The target was the FAD-binding FR-type domain of the electron transfer subunit of dihydroorotate dehydrogenase B (NAD(+)), from Streptococcus mutans serotype c.

Target sequence: ILKENLTVVSQREIAPRIFEMVLKGDMVAQMQAGQFLHIRVPDASKLLRRPISIADINKEAQEATIIYRIEGRGTAIFSQLKAGDKLDCLGPQGNGFDL

Starting nanobody, numbered sequentially rather than by an antibody scheme: QVQLQESGGGLVQPGGSLRLSCAASGFTGRILGMSWVRQAPGEGREWVSDINADNGSTFYADSVKGRFTIARDNVKNTLYLLMDSLKSDDTAVYYCARFDLVEIGGYLIEKLHWGQGTQVTVSS

Modelled complex:
Amino acid sequence: ILKENLTVVSQREIAPRIFEMVLKGDMVAQMQAGQFLHIRVPDASKLLRRPISIADINKEAQEATIIYRIEGRGTAIFSQLKAGDKLDCLGPQGNGFDL
Amino acid sequence: QVQLQESGGGLVQPGGSLRLSCAASGFTGRILGMSWVRQAPGEGREWVSDINADNGSTFYADSVKGRFTIARDNVKNTLYLLMDSLKSDDTAVYYCARFDLVEIGGYLIEKLHWGQGTQVTVSS
Repeated sequence: ILKENLTVVSQREIAPRIFEMVLKGDMVAQMQAGQFLHIRVPDASKLLRRPISIADINKEAQEATIIYRIEGRGTAIFSQLKAGDKLDCLGPQGNGFDL
Repeated sequence: QVQLQESGGGLVQPGGSLRLSCAASGFTGRILGMSWVRQAPGEGREWVSDINADNGSTFYADSVKGRFTIARDNVKNTLYLLMDSLKSDDTAVYYCARFDLVEIGGYLIEKLHWGQGTQVTVSS
């Protein structure tokens, strides 16, 4: 398990309450399809993490994509992030061969 | 073992109709919603339709509104996309996508699953 502040490359609302976020960082080299990330909610408390599965991996670009639905406060806060923002991520975790 | 399997694609003339199906099996988590997503060669993914599992609300991309209908059969655990008035621009691989909350190691994980895709080709 690694801990890294990944950089938001981009984020867009691809359908109502469904978001696609591209993250960049060294951690991507360790990722496998079907794993997930524990992503810290960047609110004042900094106590909460939301585990979200990894949708795409581009190891050459060091980019990973998450695609998530807003289903609570944490994911609602994620949806406000913009290119250049940093996200505190733990991972990757999980059995990458479950898919 | 979780699985999504699409079917119903094929070659169709402009103005024609198709019904896509997505059979889901092996899922044990709480469903959040299901989507139809298409990708044409050399293009990004387009979310064409979605159905919210909690309240049944539906979404359609502007490019397909009035022509496509999403429907879910909870008894058969099957998602459908009814496509009418097909155009050449609808040519793509169509994927079923499902969002679940899954418990792994004491954590609830928002997990996205994809099917294998079914080809739809609209050509005269």

All structures and binding effects described here were computed, not measured.

The first step made the replacement I104V in the binder's CDR3, where the isoleucine had no lasting contact with the target. Predicted binding was essentially unchanged. Valine found no steady partner either, so the missing methyl group probably had little to contribute. The starting design remained the parent, the best design so far and the basis for the next step.

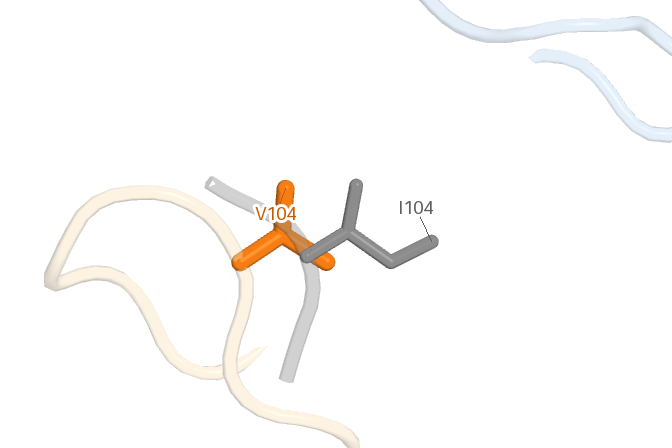
I104V, with the old side chain gray and the new one orange; target residues, otherwise blue, are too distant to appear. These views use one predicted model apiece and draw its polar contacts as dashes; the text goes by what most predictions agree on, which may be fewer bonds.

L101R changed a CDR3 leucine that only grazed target E71. Predicted affinity rose, and this variant became the parent. Arginine also made only marginal contact with E71, so the contacts did not explain the gain, although longer-range attraction between opposite charges may have helped.

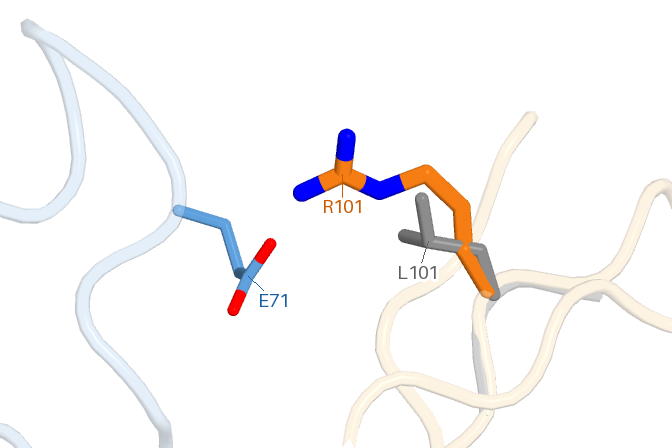
L101R beside target E71.

Y107D+I109M+L112K altered a hydrophobic stretch of CDR3. Y107 had rested on target F36, H38 and Q93, and I109 on target F36 and P51, while L112 lay against target I67 and hydrogen-bonded through its backbone to target S53. Predicted binding was far weaker, and the parent was kept. The variant could not be placed reliably on the target. Putting charges against largely nonpolar surfaces was a plausible cause, but no single replacement could be blamed.

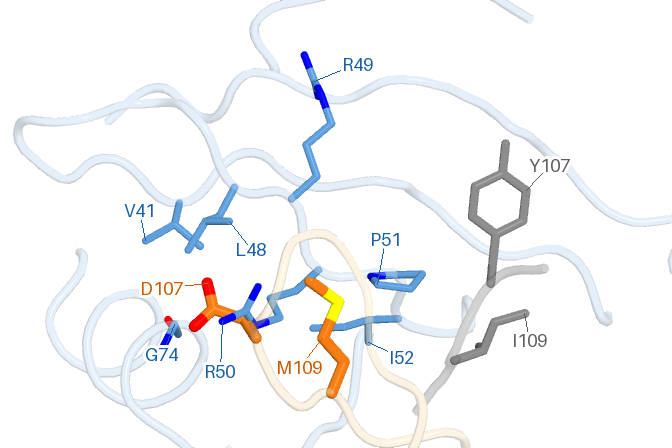
Y107D and I109M laid onto the parent's pose, with target residues including R49, R50, P51 and I52.

L112V, made alone, shortened the binder leucine that touched target I67 and bonded to target S53. The result was a predicted loss, so leucine stayed. Valine preserved the backbone hydrogen bond but leaned on target A55 instead of I67, suggesting that this position needed enough reach as well as nonpolar character.

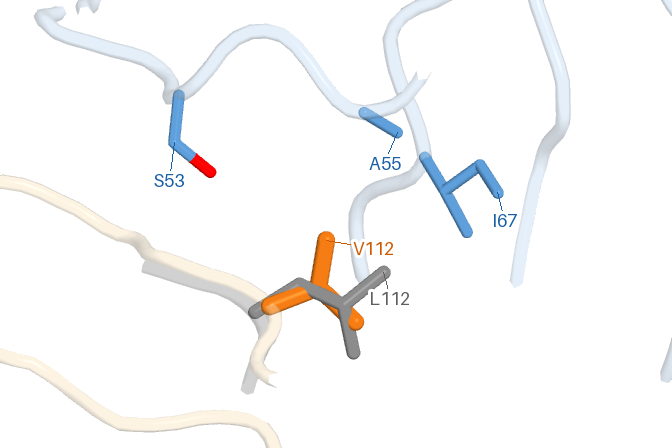
L112V with target S53, A55 and I67.

In CDR1, L32F put an aromatic ring in place of a leucine lying against target E71. Predicted affinity fell sharply, and the replacement was dropped. Phenylalanine contacted target R69 as well as E71, and binder R101 gained a salt bridge to E71. However, binder F99 lost its packing with target Y68, as did binder E110 with R69. The larger ring may have disturbed neighboring contacts worth more than those it added.

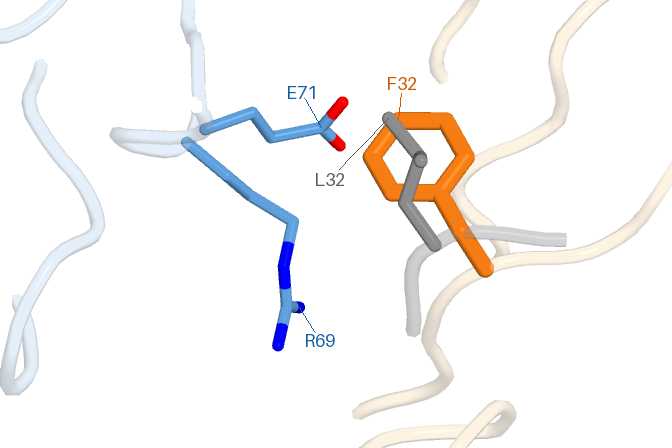
L32F near target R69 and E71.

E110Q removed a charge from CDR3. The glutamate had paired its backbone with those of target P51 and S53, lain against target Y68 and R69, and hydrogen-bonded to the R69 backbone. The variant was predicted to bind better and became the parent. Glutamine kept all these contacts and added a hydrogen bond to target E71, which also formed a salt bridge with binder R101. E110 had been close to E71 in the starting design, so a neutral amide of similar shape probably relieved repulsion while preserving the fit.

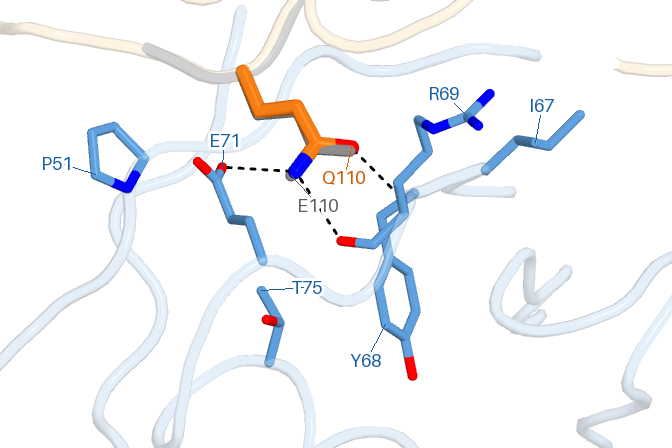
E110Q among target P51, Y68, R69 and E71.

R101E+Y107D+Q110D made CDR3 more acidic. It replaced the arginine paired with target E71, the tyrosine on target F36, H38 and Q93, and the glutamine reaching target Y68, R69 and E71. A large predicted loss followed, and the parent stood. E101 merely brushed target R50, while D107 hydrogen-bonded to H38. D110 kept the backbone pairing but traded the glutamine's other contacts for a salt bridge to R50 and packing against target I52. Binder D54 also ended up near E71. Lost packing and charge repulsion could both have contributed.

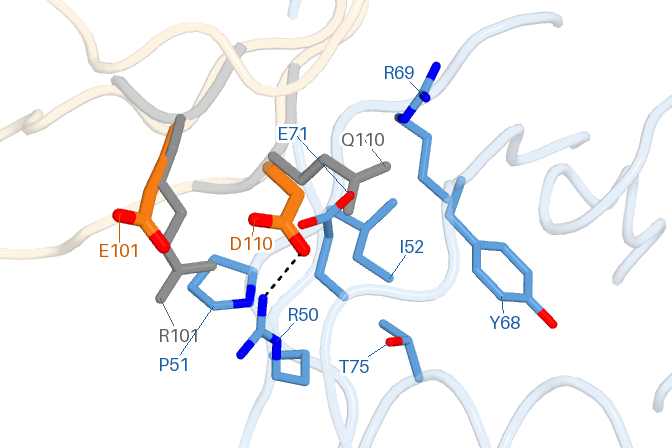
Q110D and R101E with target residues including R50, I52, R69 and E71.

L32D+G33E+F99Y spanned CDR1 and CDR3. L32 had lightly touched target R69 and E71, G33 had skimmed R69, and F99 had nestled against target I18, I67, Y68 and R69. The combination was predicted to bind far worse and was discarded. No trustworthy pose emerged, leaving no contacts to interpret. The new acids or the added hydroxyl may have been hard to accommodate around R69, but their effects could not be separated.

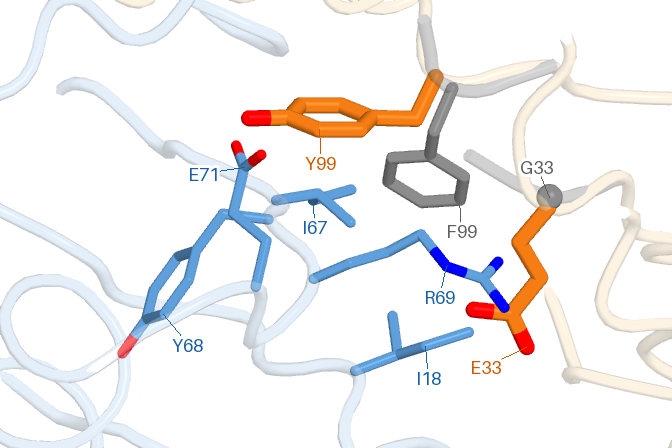
F99Y and G33E superimposed on the parent's pose, with target I18, I67, Y68, R69 and E71.

S35A removed the hydroxyl from a CDR1 serine in slight contact with target I18 and R69. Predicted binding became much weaker, so serine was retained. Alanine made no steady contact. Binder D50 lost its salt bridge to R69 and its packing with I18, and binder F99 also came away from R69. New contacts from binder L32 to R69 and binder W47 to I18 did not compensate. Serine probably helped organize this region, which would explain why a residue with so little direct contact mattered so much.

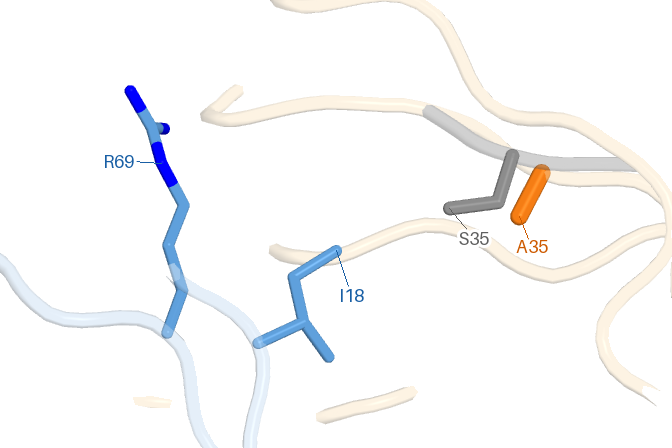
S35A near target I18 and R69.

L108P+I109G+L112I changed CDR3 where L108 grazed target P51, I109 lay on target F36 and P51, and L112 met target S53 and I67. Predicted affinity rose, and all three replacements entered the parent. P108 settled against target R50, G109 only brushed target P51 and E71, and I112 kept the leucine's contacts, including the one valine had lost.

The surrounding contacts shifted too. Binder Y107 left target F36 and H38, binder V102 reached F36, and binder I104 came onto H38 and P51, while binder F99 lost target I18. Proline restricts a backbone and glycine frees it, so the loop may have adopted a better-fitting shape, though this step isolated no replacement.

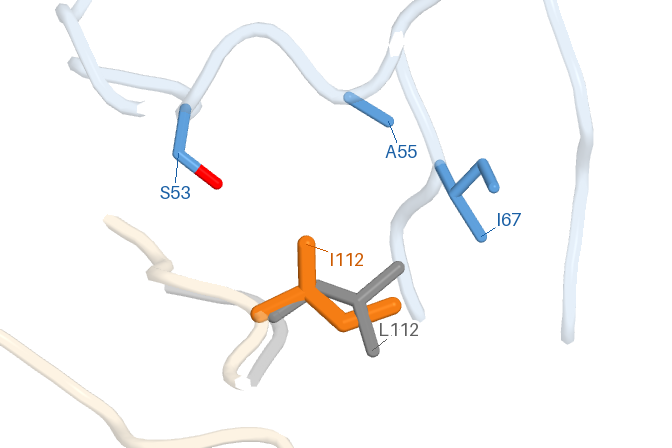
L112I with target S53, A55 and I67.

P108L restored leucine in place of the binder proline resting on target R50. Predicted binding stayed about level, and the parent kept proline. Leucine skimmed target R49, R50 and P51, while binder V2 touched target D98 and binder K111 formed a salt bridge with it. Proline therefore seemed unnecessary for the preceding gain.

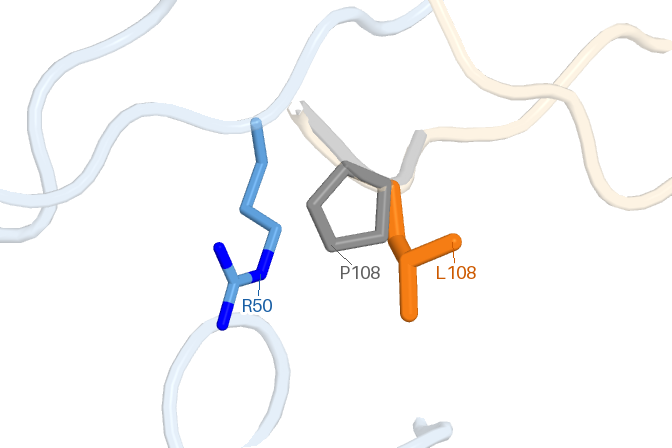
P108L beside target R50.

Y107Q replaced the CDR3 tyrosine, which now lay against target R49 and P51. There was no clear predicted gain or loss, so the parent was unchanged. Glutamine stayed on P51 and hydrogen-bonded to the R49 backbone, perhaps offsetting whatever the ring had provided.

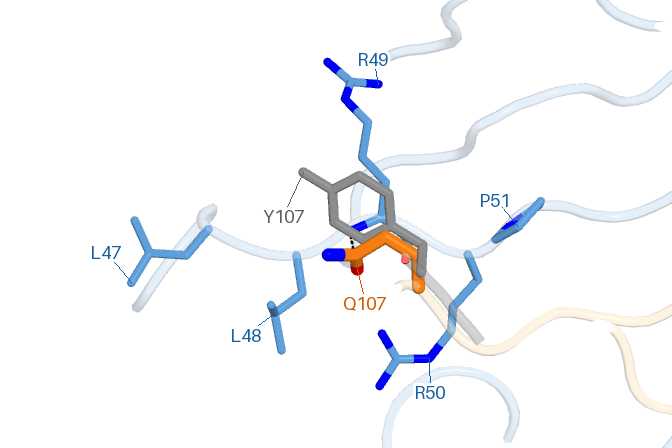
Y107Q alongside target L47, L48, R49, R50 and P51.

Y107V exchanged the same tyrosine, on target R49 and P51, for a small branched residue. Predicted affinity held steady, and valine was not adopted. It retained only the P51 contact, suggesting that packing against R49 contributed little.

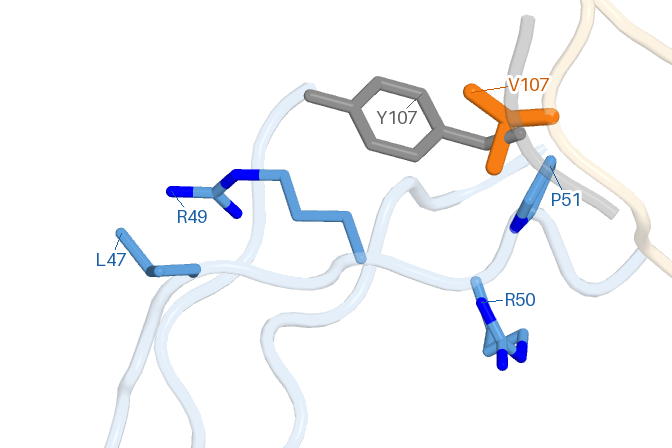
Y107V with target L47, R49, R50 and P51.

I104D+Y107L+G109P changed the binder isoleucine covering target F36, H38 and P51, the tyrosine on target R49 and P51, and the glycine near target P51 and E71. Predicted affinity fell steeply, and none was carried forward. D104 had no stable contact, L107 scarcely reached P51, and P109 lay on F36 and P51. Elsewhere, binder V102, P108 and Q110 lost their packing with target F36, R50 and I52, respectively. A charge facing a nonpolar patch, a stiffened backbone, or both could have been responsible.

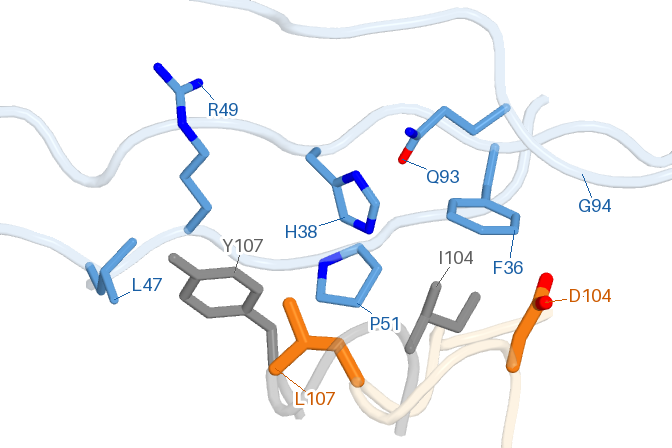
Y107L and I104D with target residues including F36, H38, R49 and P51.

G33E, this time alone, added an acidic side chain where the CDR1 glycine had just reached target R69. The variant was predicted to bind worse and was set aside. Glutamate formed a salt bridge with R69 and packed against it and target I18. Meanwhile, binder D50 lost its own salt bridge and its I18 contact, and binder F99 lost R69, the same losses seen with S35A. The new acid appeared to compete for an arginine that already had a better partner.

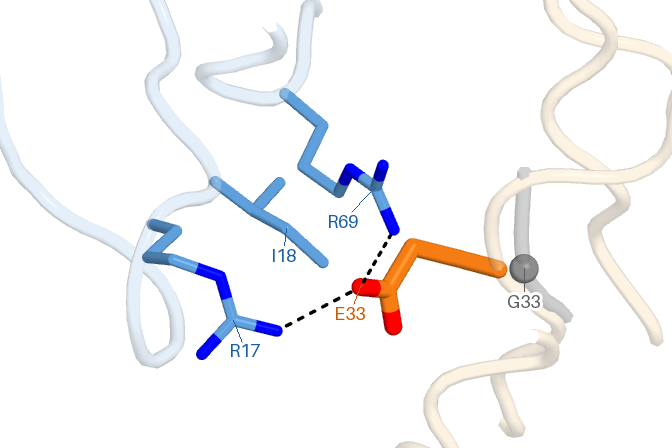
G33E near target R17, I18 and R69.

G109V added bulk at the CDR3 glycine that lightly touched target P51 and E71. Predicted binding was about the same, and glycine stayed. Valine packed against target F36, P51, I52 and S53, and other contacts appeared, including a salt bridge from binder R30 to E71. However, binder V102 left F36, and binder I104 left target H38 and P51. The loop seemed to have alternative, roughly equivalent ways to cover this surface.

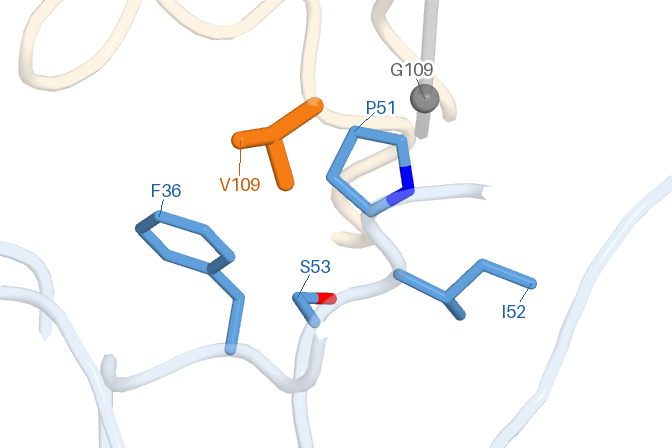
G109V with target F36, P51, I52 and S53.

Y107N put a short amide in place of the binder ring lying on target R49 and P51. Predicted affinity hardly moved, leaving the parent in place. Asparagine maintained both contacts, further evidence that this version of the loop did not need an aromatic residue there.

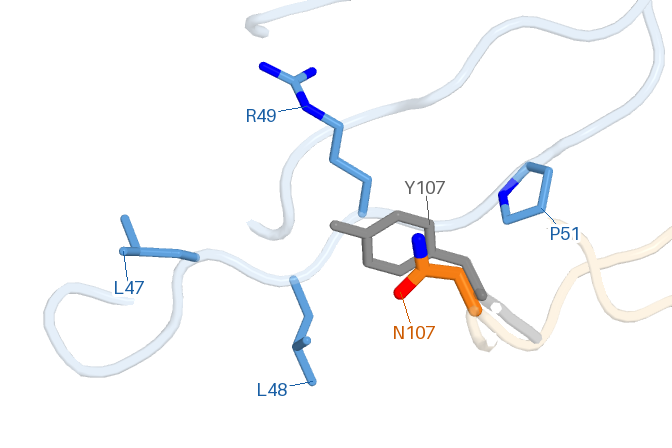
Y107N beside target L47, L48, R49 and P51.

G109F+Q110D+K111I changed consecutive CDR3 residues. G109 had brushed target P51 and E71, and K111 had rested on target F36 and S53. Q110 had hydrogen-bonded to the target backbone at P51, S53 and R69 while packing against target I52, Y68 and R69. The result was a large predicted loss, and the variant was discarded.

F109 occupied target F36, H38 and P51, apparently displacing binder V102 and I104, and I111 touched target F36 and L99. D110 again kept the backbone pairing but gave up Y68 and R69 for a salt bridge to target R50. Like charges also approached, binder D54 to target E71 and binder R101 to R50. Both variants containing Q110D fared badly, making it a suspect, although it was never tested alone.

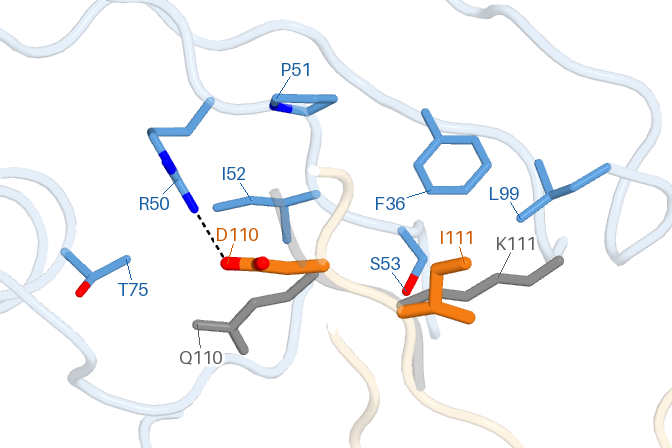
Q110D and K111I with target residues including F36, R50, P51, S53 and L99.

I104A trimmed the CDR3 isoleucine that covered target F36, H38 and P51. The variant was predicted to bind about as well as the parent, which was retained. Alanine kept only the P51 contact, so the isoleucine's broader packing appeared dispensable. Lost bulk at this position was thus an unlikely explanation for the earlier result with I104D+Y107L+G109P.

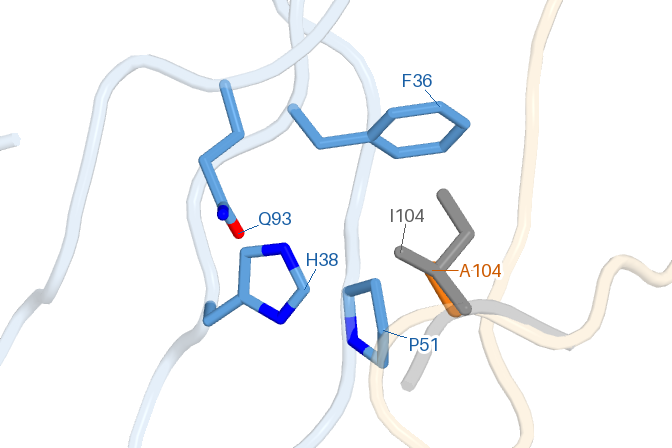
I104A with target F36, H38, P51 and Q93.

The best design overall carried L101R+L108P+I109G+E110Q+L112I. It had a confidently modelled interface and was predicted to bind far better than the starting nanobody.

Final sequence: QVQLQESGGGLVQPGGSLRLSCAASGFTGRILGMSWVRQAPGEGREWVSDINADNGSTFYADSVKGRFTIARDNVKNTLYLLMDSLKSDDTAVYYCARFDRVEIGGYPGQKIHWGQGTQVTVSS

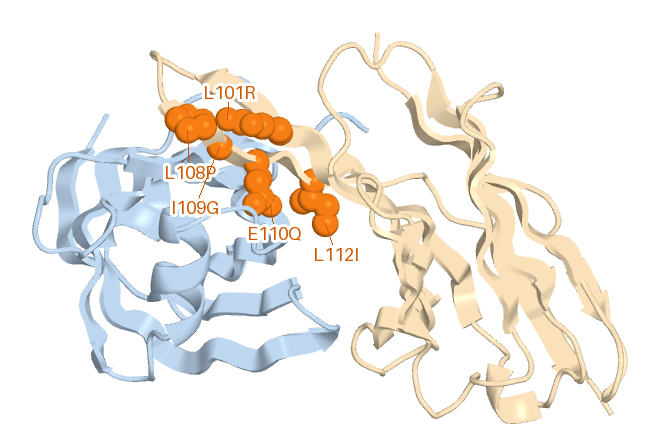
The whole final complex, with the target pale blue, the binder pale orange and side chains that differ from the start as orange spheres.

The predictions favored a binder whose CDR3 backbone hydrogen-bonded to target P51 and S53, with neutral glutamine at position 110 and leucine or isoleucine at 112 to reach target I67. Near target E71, they preferred arginine to leucine at binder position 101. Around target R69, they favored leaving the binder's arrangement intact: acidic D50 for the salt bridge, aromatic F99 for packing, and S35, G33 and L32 alongside. Binder R45 paired with target E20 and D56, binder W47 covered target I14 and I67, and binder F59 covered target A15 and P16, though none was varied.

The target surface around F36, H38 and P51 accepted several kinds of cover, and binder positions 104, 107, 108 and 109 each tolerated the uncharged replacements tried singly. The predictions argued against combinations that put acids into CDR3, a larger ring at binder position 32, a shorter side chain at 112, and any change that separated binder D50 from target R69, even one that offered a new salt bridge in return.